# Nanobody edits against a bacterial DUF2958 protein

The target is a bacterial DUF2958 domain-containing protein, and the binder is a nanobody, numbered sequentially along its chain.

Target sequence: MKLLTEEIRKLILPLYSTEEVEEKVAVVKFFDPYSSWTWYVIEGEEQENGDYLFFGLVHGFEREYGYFALNELESIDFMGAPRIERDLYFSPTPVSKL

Starting design: QVQLVESGGGLVQPGGSLRLSCAASGFTIDSFTMGWFRQDPGKEREFVAALNTGLGKTAYADSVKGRFTISRDNAKNTLYLQMNNPKPEDTAVYYCARLFAFLPRYYPSDVQYWGQGTQVTVSS

Computed backbone of the complex, before any changes:
């Protein structure tokens, strides 16, 4: 599945734009269907090399704010097939409710 | 097939320097969060340093901050760890790692791919 569409790009705030925002809002959810790993996108920006850098809430071993790239997510595979999915039923959600 | 191959380990005196290399194959490192971990005998692997090239950010464990520097050469697809002023406590097997994200703290479970490791021994 395509993780970053034109419609999704329009939802994502510029990188660093929510630094002073007390209640951040995640607008996209990426997840690994074979683990509990989940990436919630708050901000992002296209990079000079054509990749896309996200800032958001990463639910891995712990729940932490972090940075992750579209190429990183797309590189996660199972037997050569892309593994990470975008939650099509996810609506913008305050980080406090995640 | 992703592979990470460390080199440059060996014996070093306290106050000297040593540079570790990690040659990556099967992917290009320029868009990924890369890092170094180390392991003392009988202990879990612990975080040393991480680099995200796209973000231009680095992170270091407190125990190595100011002494170790993580860097890369995208043309050679190689990650480096410059170890300045090593101490006996820095003696360990050092592992190159590809990580799932750039985070303020790292655990072994945050590593997607491990290298085979290279031994660094700081003489006392």
């Amino acid at each position: 599945m395509k993780l970053l569409t034109e419609e999704i790009r329009k939802l994502i705030l510029p990188l660093y734009s929510t630094e002073e925002v007390e209640e951040k809002v995640a607008v996209v959810k990426f997840f690994d269907p074979y683990s509990s790993w989940t990436w919630y996108v708050i901000e992002g920006e296209e990079q000079e090399n054509g990749d896309y850098l996200f800032f958001g809430l990463v639910h891995g071993f712990e729940r932490e704010y972090g940075y992750f790239a579209l190429n990183e997510l797309e590189s996660i595979d199972f037997m050569g097939a892309p593994r990470i999915e975008r939650d099509l039923y996810f609506s913008p959600t305050p980080v406090s409710k995640l | 097939q992703v592979q990470l191959v460390e080199s440059g380990g060996g014996l070093v005196q306290p106050g000297g320097s040593l540079r570790l290399s990690c040659a990556a194959s099967g992917f290009t490192i320029d868009s990924f969060t890369m890092g170094w971990f180390r392991q003392d005998p009988g202990k879990e692997r612990e975080f040393v340093a991480a680099l995200n090239t796209g973000l231009g950010k680095t992170a270091y464990a407190d125990s190595v901050k100011g002494r170790f520097t993580i860097s890369r050469d995208n043309a050679k697809n190689t990650l480096y760890l410059q170890m300045n002023n090593p101490k006996p406590e820095d003696t360990a097997v050092y592992y190159c790692a590809r990580l799932f994200a750039f985070l303020p703290r790292y655990y072994p479970s945050d590593v997607q791919y491990w290298g085979q490791g290279t031994q660094v021994t700081v003489s006392s």

The starting design engages the target with all three CDR loops. CDR1 lies against the target's helical residues N71, E72 and S75, while CDR2 rests on its strand residues L53 and Y67. CDR3 runs along that same Y67 and reaches target W37, V58, F61, E62, E64, S75 and I76.

Every structure here is predicted, and every effect is computed from the modelled interface rather than measured. Each mutant is compared with the running best, initially the starting design.

1. What does S31W do in CDR1? Prediction: The mutant ranks worse. The binder's serine hydrogen-bonds to target N71 and rests against it, but with tryptophan the model finds no reliable binding arrangement. The large ring probably suits this polar spot poorly.

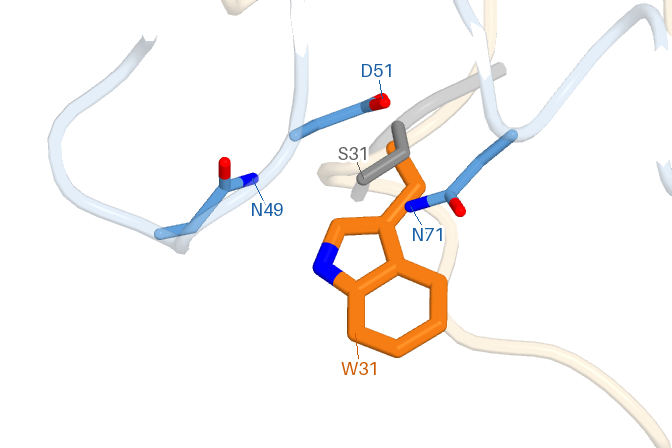
S31W beside target N49, D51 and N71, with the old side chain gray, the new one orange and target residues blue. The close-ups each come from a single predicted structure, whose polar contacts are dashed; the text follows the consensus of the predictions, so the two can differ.

2. How does F32Y fare next door? Prediction: The ranking stays about the same. Either ring lies against target N71, E72 and S75, and the added hydroxyl finds no hydrogen-bond partner on the target. The binder keeps F32.

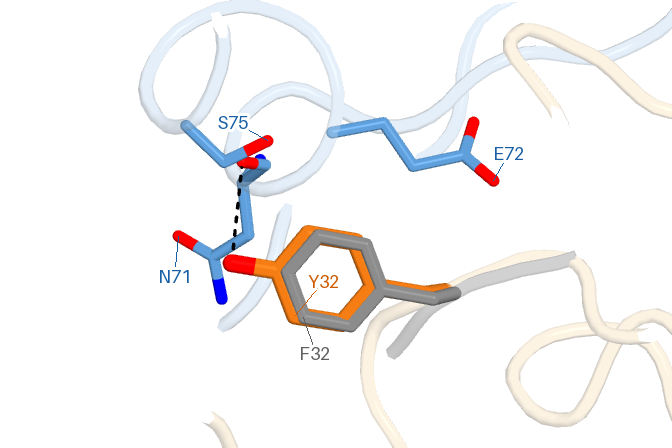
F32Y with target N71, E72 and S75.

3. What follows from P104R in CDR3? Prediction: The modelled interaction is essentially unchanged. Proline leans on target E64, whereas arginine makes a backbone hydrogen bond to it, with no salt bridge despite their opposite charges. Binder F32 also loses touch with target N71. The edit is not kept.

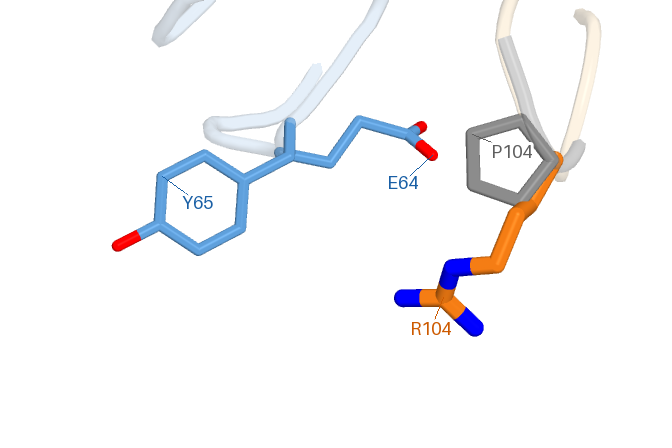
P104R near target E64 and Y65.

4. How does T33R in CDR1 compare? Prediction: It ranks far worse. The binder's threonine hydrogen-bonds to target E72 through both backbone and side chain, while the arginine mutant cannot be placed with confidence. A positive charge might seem to suit glutamate, but arginine is probably too long for such a close fit.

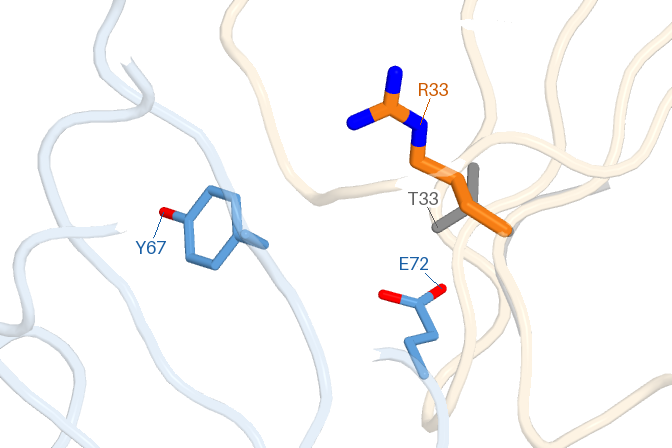
T33R overlaid on the earlier design's pose, with target Y67 and E72.

5. What happens with S31Y? Prediction: The modelled interaction gets weaker. As with tryptophan, the way the mutant docks is uncertain. Tyrosine has a hydroxyl, but carries it much farther from the backbone, so it probably cannot reproduce the serine's bond to target N71.

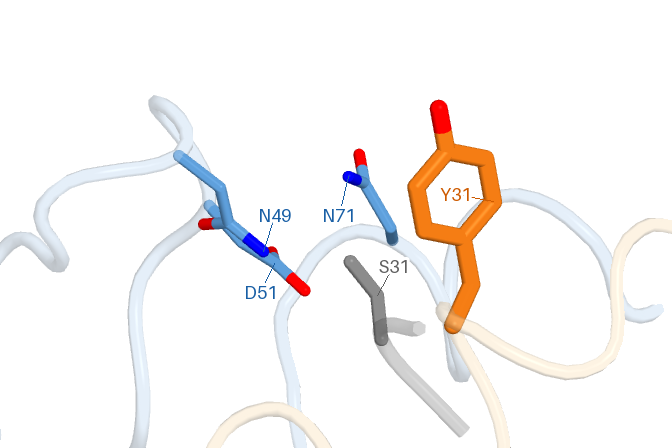
S31Y with target N49, D51 and N71.

6. What is the effect of R105Q in CDR3? Prediction: The two designs rank about level. Arginine's salt bridges with target E62 and E64 give way to a glutamine hydrogen bond with E62, and binder F32 slips off target N71. The positive charge appears dispensable, though R105 stays in the running best.

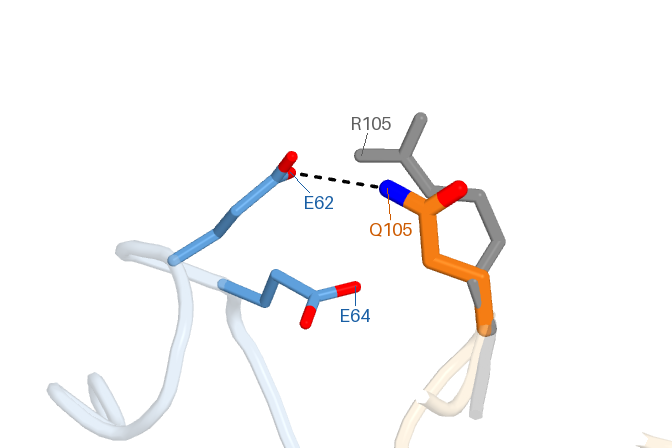
R105Q beside target E62 and E64.

7. Where does Y107F in CDR3 leave the design? Prediction: It ranks much as before. The ring still lies against target F61 and E62, but its hydrogen bond to E62 goes with the hydroxyl. The contacts of binder F32 with target N71 and binder R98 with target S75 also disappear. Ring packing may matter more here than the hydroxyl. Y107 is retained.

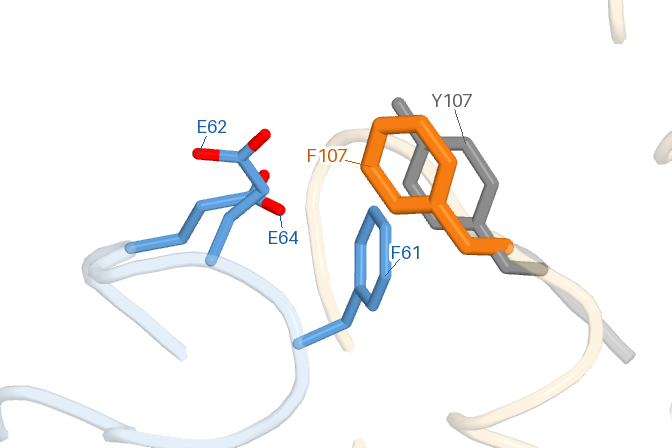
Y107F with target F61, E62 and E64.

8. What comes of T33N? Prediction: This mutant ranks worse, and no dependable pose emerges. Asparagine can donate hydrogen bonds, but differs from threonine in reach and shape. Together with the arginine result, this suggests that target E72 is best met by a short side chain with a well-placed hydroxyl.

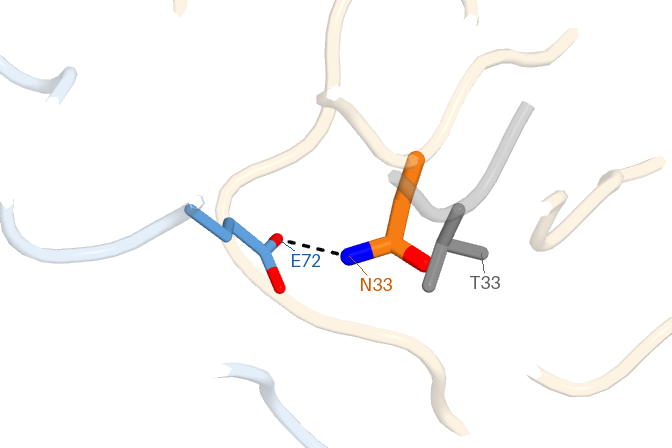
T33N next to target E72.

9. How does the design respond to R98F in CDR3? Prediction: The modelled interaction weakens, and the binder's placement becomes uncertain. Arginine hydrogen-bonds to target S75, which a phenyl ring cannot do. That bond also vanishes with Y107F at little cost, however, so ring shape or an effect on the loop may contribute.

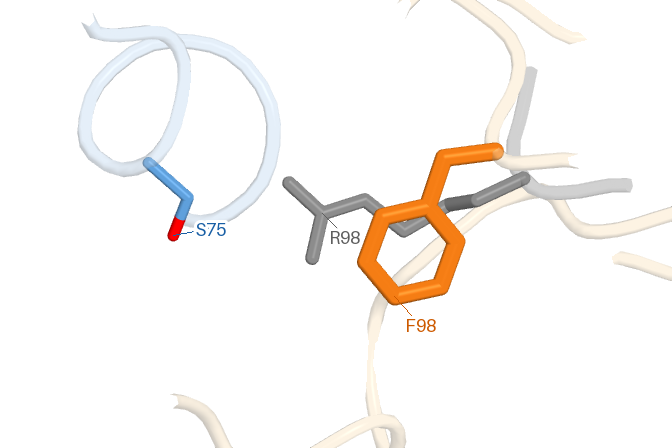
R98F next to target S75.

10. What does L103V do in CDR3? Prediction: The ranking is far worse. Leucine sits against V58 on a target strand, whereas the valine mutant has no trustworthy pose. Both are hydrophobic, but valine is shorter and branches closer to the backbone, so it may fall short of V58 or distort the loop.

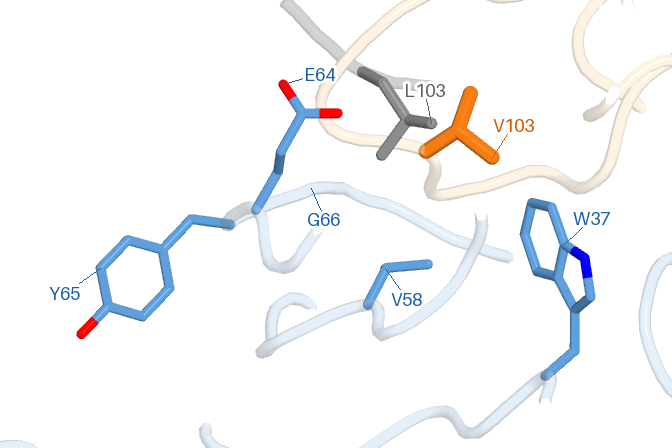
L103V overlaid on the earlier design's pose, with target W37, V58, E64, Y65 and G66.

11. How does F102S in CDR3 turn out? Prediction: It ranks worse, with its position on the target unresolved. The binder's phenylalanine packs against target Y67, and their backbones share a hydrogen bond. Serine could in principle keep that bond, so the missing ring is the likelier cause.

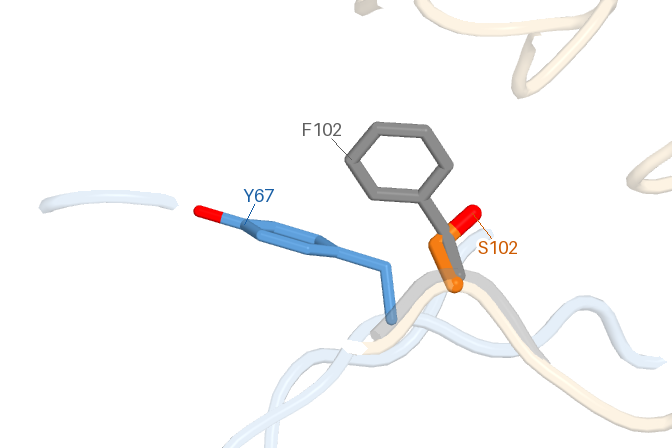
F102S beside target Y67.

12. What happens with G54L in CDR2? Prediction: The modelled interaction gets stronger. Glycine only grazes target Q47, while leucine settles against target Q47, D51 and L53. It seems to fill unused space, meeting another leucine and the carbon portions of the polar side chains. G54L joins the running best.

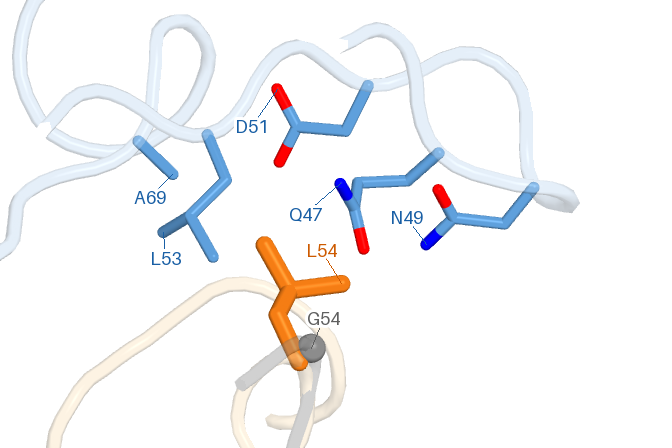
G54L with target Q47, N49, D51, L53 and A69.

13. With G54L in place, what does F100W do in CDR3? Prediction: The mutant ranks worse. Both rings contact target W37, W39 and I76, so the extra bulk gains no new partner. Meanwhile binder R98 loses its hydrogen bond to target S75, and binder L103 parts from target E64. Tryptophan may be nudging the loop out of position. F100 stays.

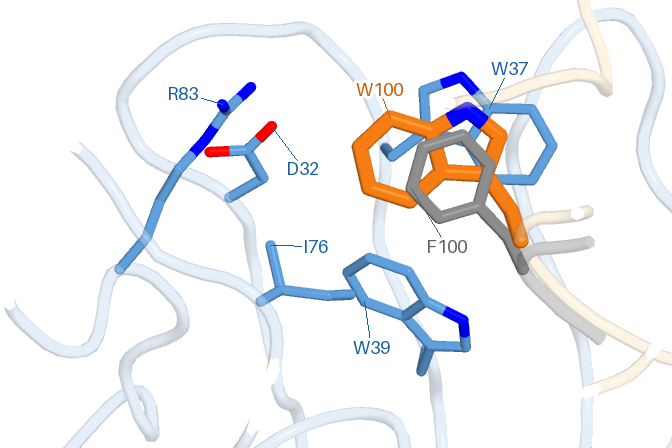
F100W with target D32, W37, W39, I76 and R83.

14. How does N52L in CDR2 fare on the same background? Prediction: It ranks far better. Asparagine hardly reaches target E72, whereas leucine nestles against target L53 and Y67, a nonpolar patch that plausibly suits it more than an amide. Binder S31 gains a hydrogen bond to target N49, and binder K57 comes to rest on Y67. Binder L54 and L103 lose contact with target D51 and E64, respectively. The running best now carries N52L/G54L.

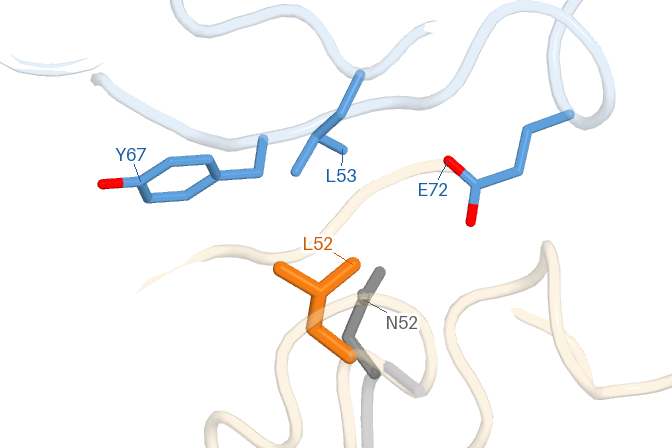
N52L with target L53, Y67 and E72.

15. What does adding M34L in CDR1 do? Prediction: The modelled interaction strengthens. Neither methionine nor leucine makes a consistent contact with the target, so the contacts do not explain the gain. This position usually faces the nanobody core, where leucine might steady CDR1. The edit is carried forward.

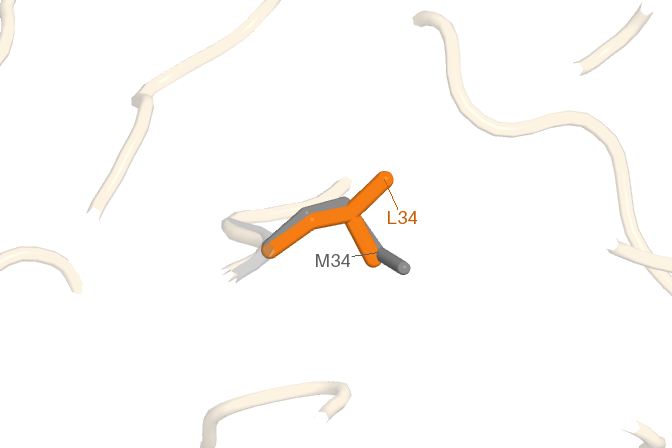
M34L, with no target residue close enough to be drawn.

16. What does S31Y do on the M34L/N52L/G54L background? Prediction: It ranks worse. The binder's serine now hydrogen-bonds to target N49, D51 and N71, and tyrosine touches the same residues without those bonds. Binder R105 gains packing against target E64, while binder F32 loses it with target N71. As the earlier aromatic edits here suggest, bulk seems a poor substitute for a small polar group.

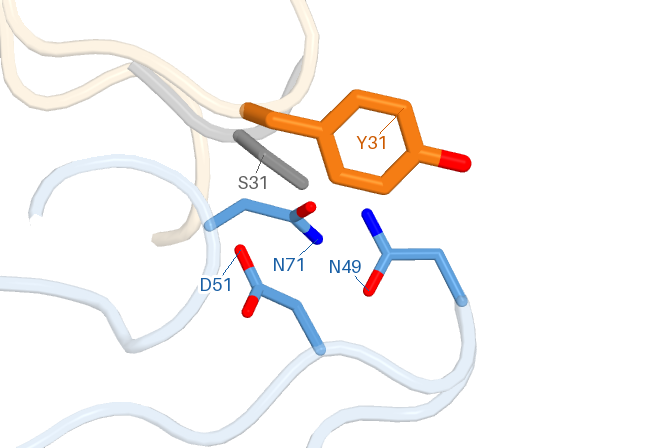
S31Y on the M34L/N52L/G54L background, with target N49, D51 and N71.

The overall best design is M34L/N52L/G54L, which ranks far better than the start and has a confidently predicted interface.

Final design: QVQLVESGGGLVQPGGSLRLSCAASGFTIDSFTLGWFRQDPGKEREFVAALLTLLGKTAYADSVKGRFTISRDNAKNTLYLQMNNPKPEDTAVYYCARLFAFLPRYYPSDVQYWGQGTQVTVSS

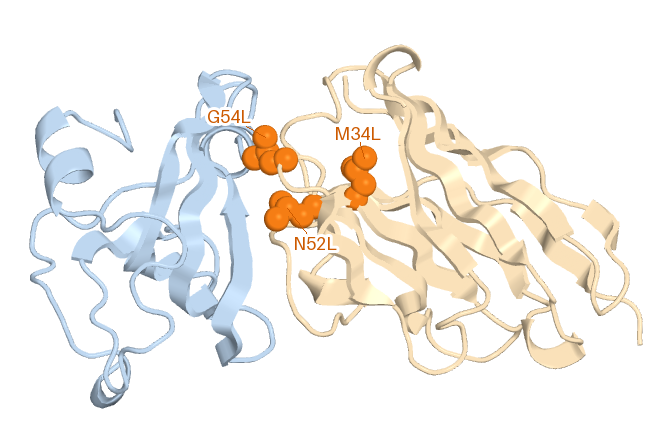
The whole final complex, with the target pale blue, the binder pale orange and the side chains that differ from the start as orange spheres.

Against this target, the predictions favor hydrophobic coverage of the strand residues. Leucines at binder positions 52 and 54 join the binder's L55 around target L53. Binder F102 supplies an aromatic ring against target Y67, and binder L103 has the reach for target V58. Phenylalanine is preferred to tryptophan at binder position 100, beside target W37 and I76. Leucine is also favored at binder position 34, apparently for an indirect reason.

On the polar side, the predictions favor small hydroxyl-bearing residues: binder S31 for target N49, D51 and N71, and binder T33 for target E72. Arginine is preferred to phenylalanine at binder position 98, facing target S75. Binder positions 32, 104, 105 and 107 tolerate the edits tried without gaining from them.

The changes to avoid, by these predictions, are large rings at binder position 31, arginine or asparagine at 33, and shrinking the side chains at 102 or 103. Adding positive charge near the target's glutamates brings no predicted benefit at either position tried.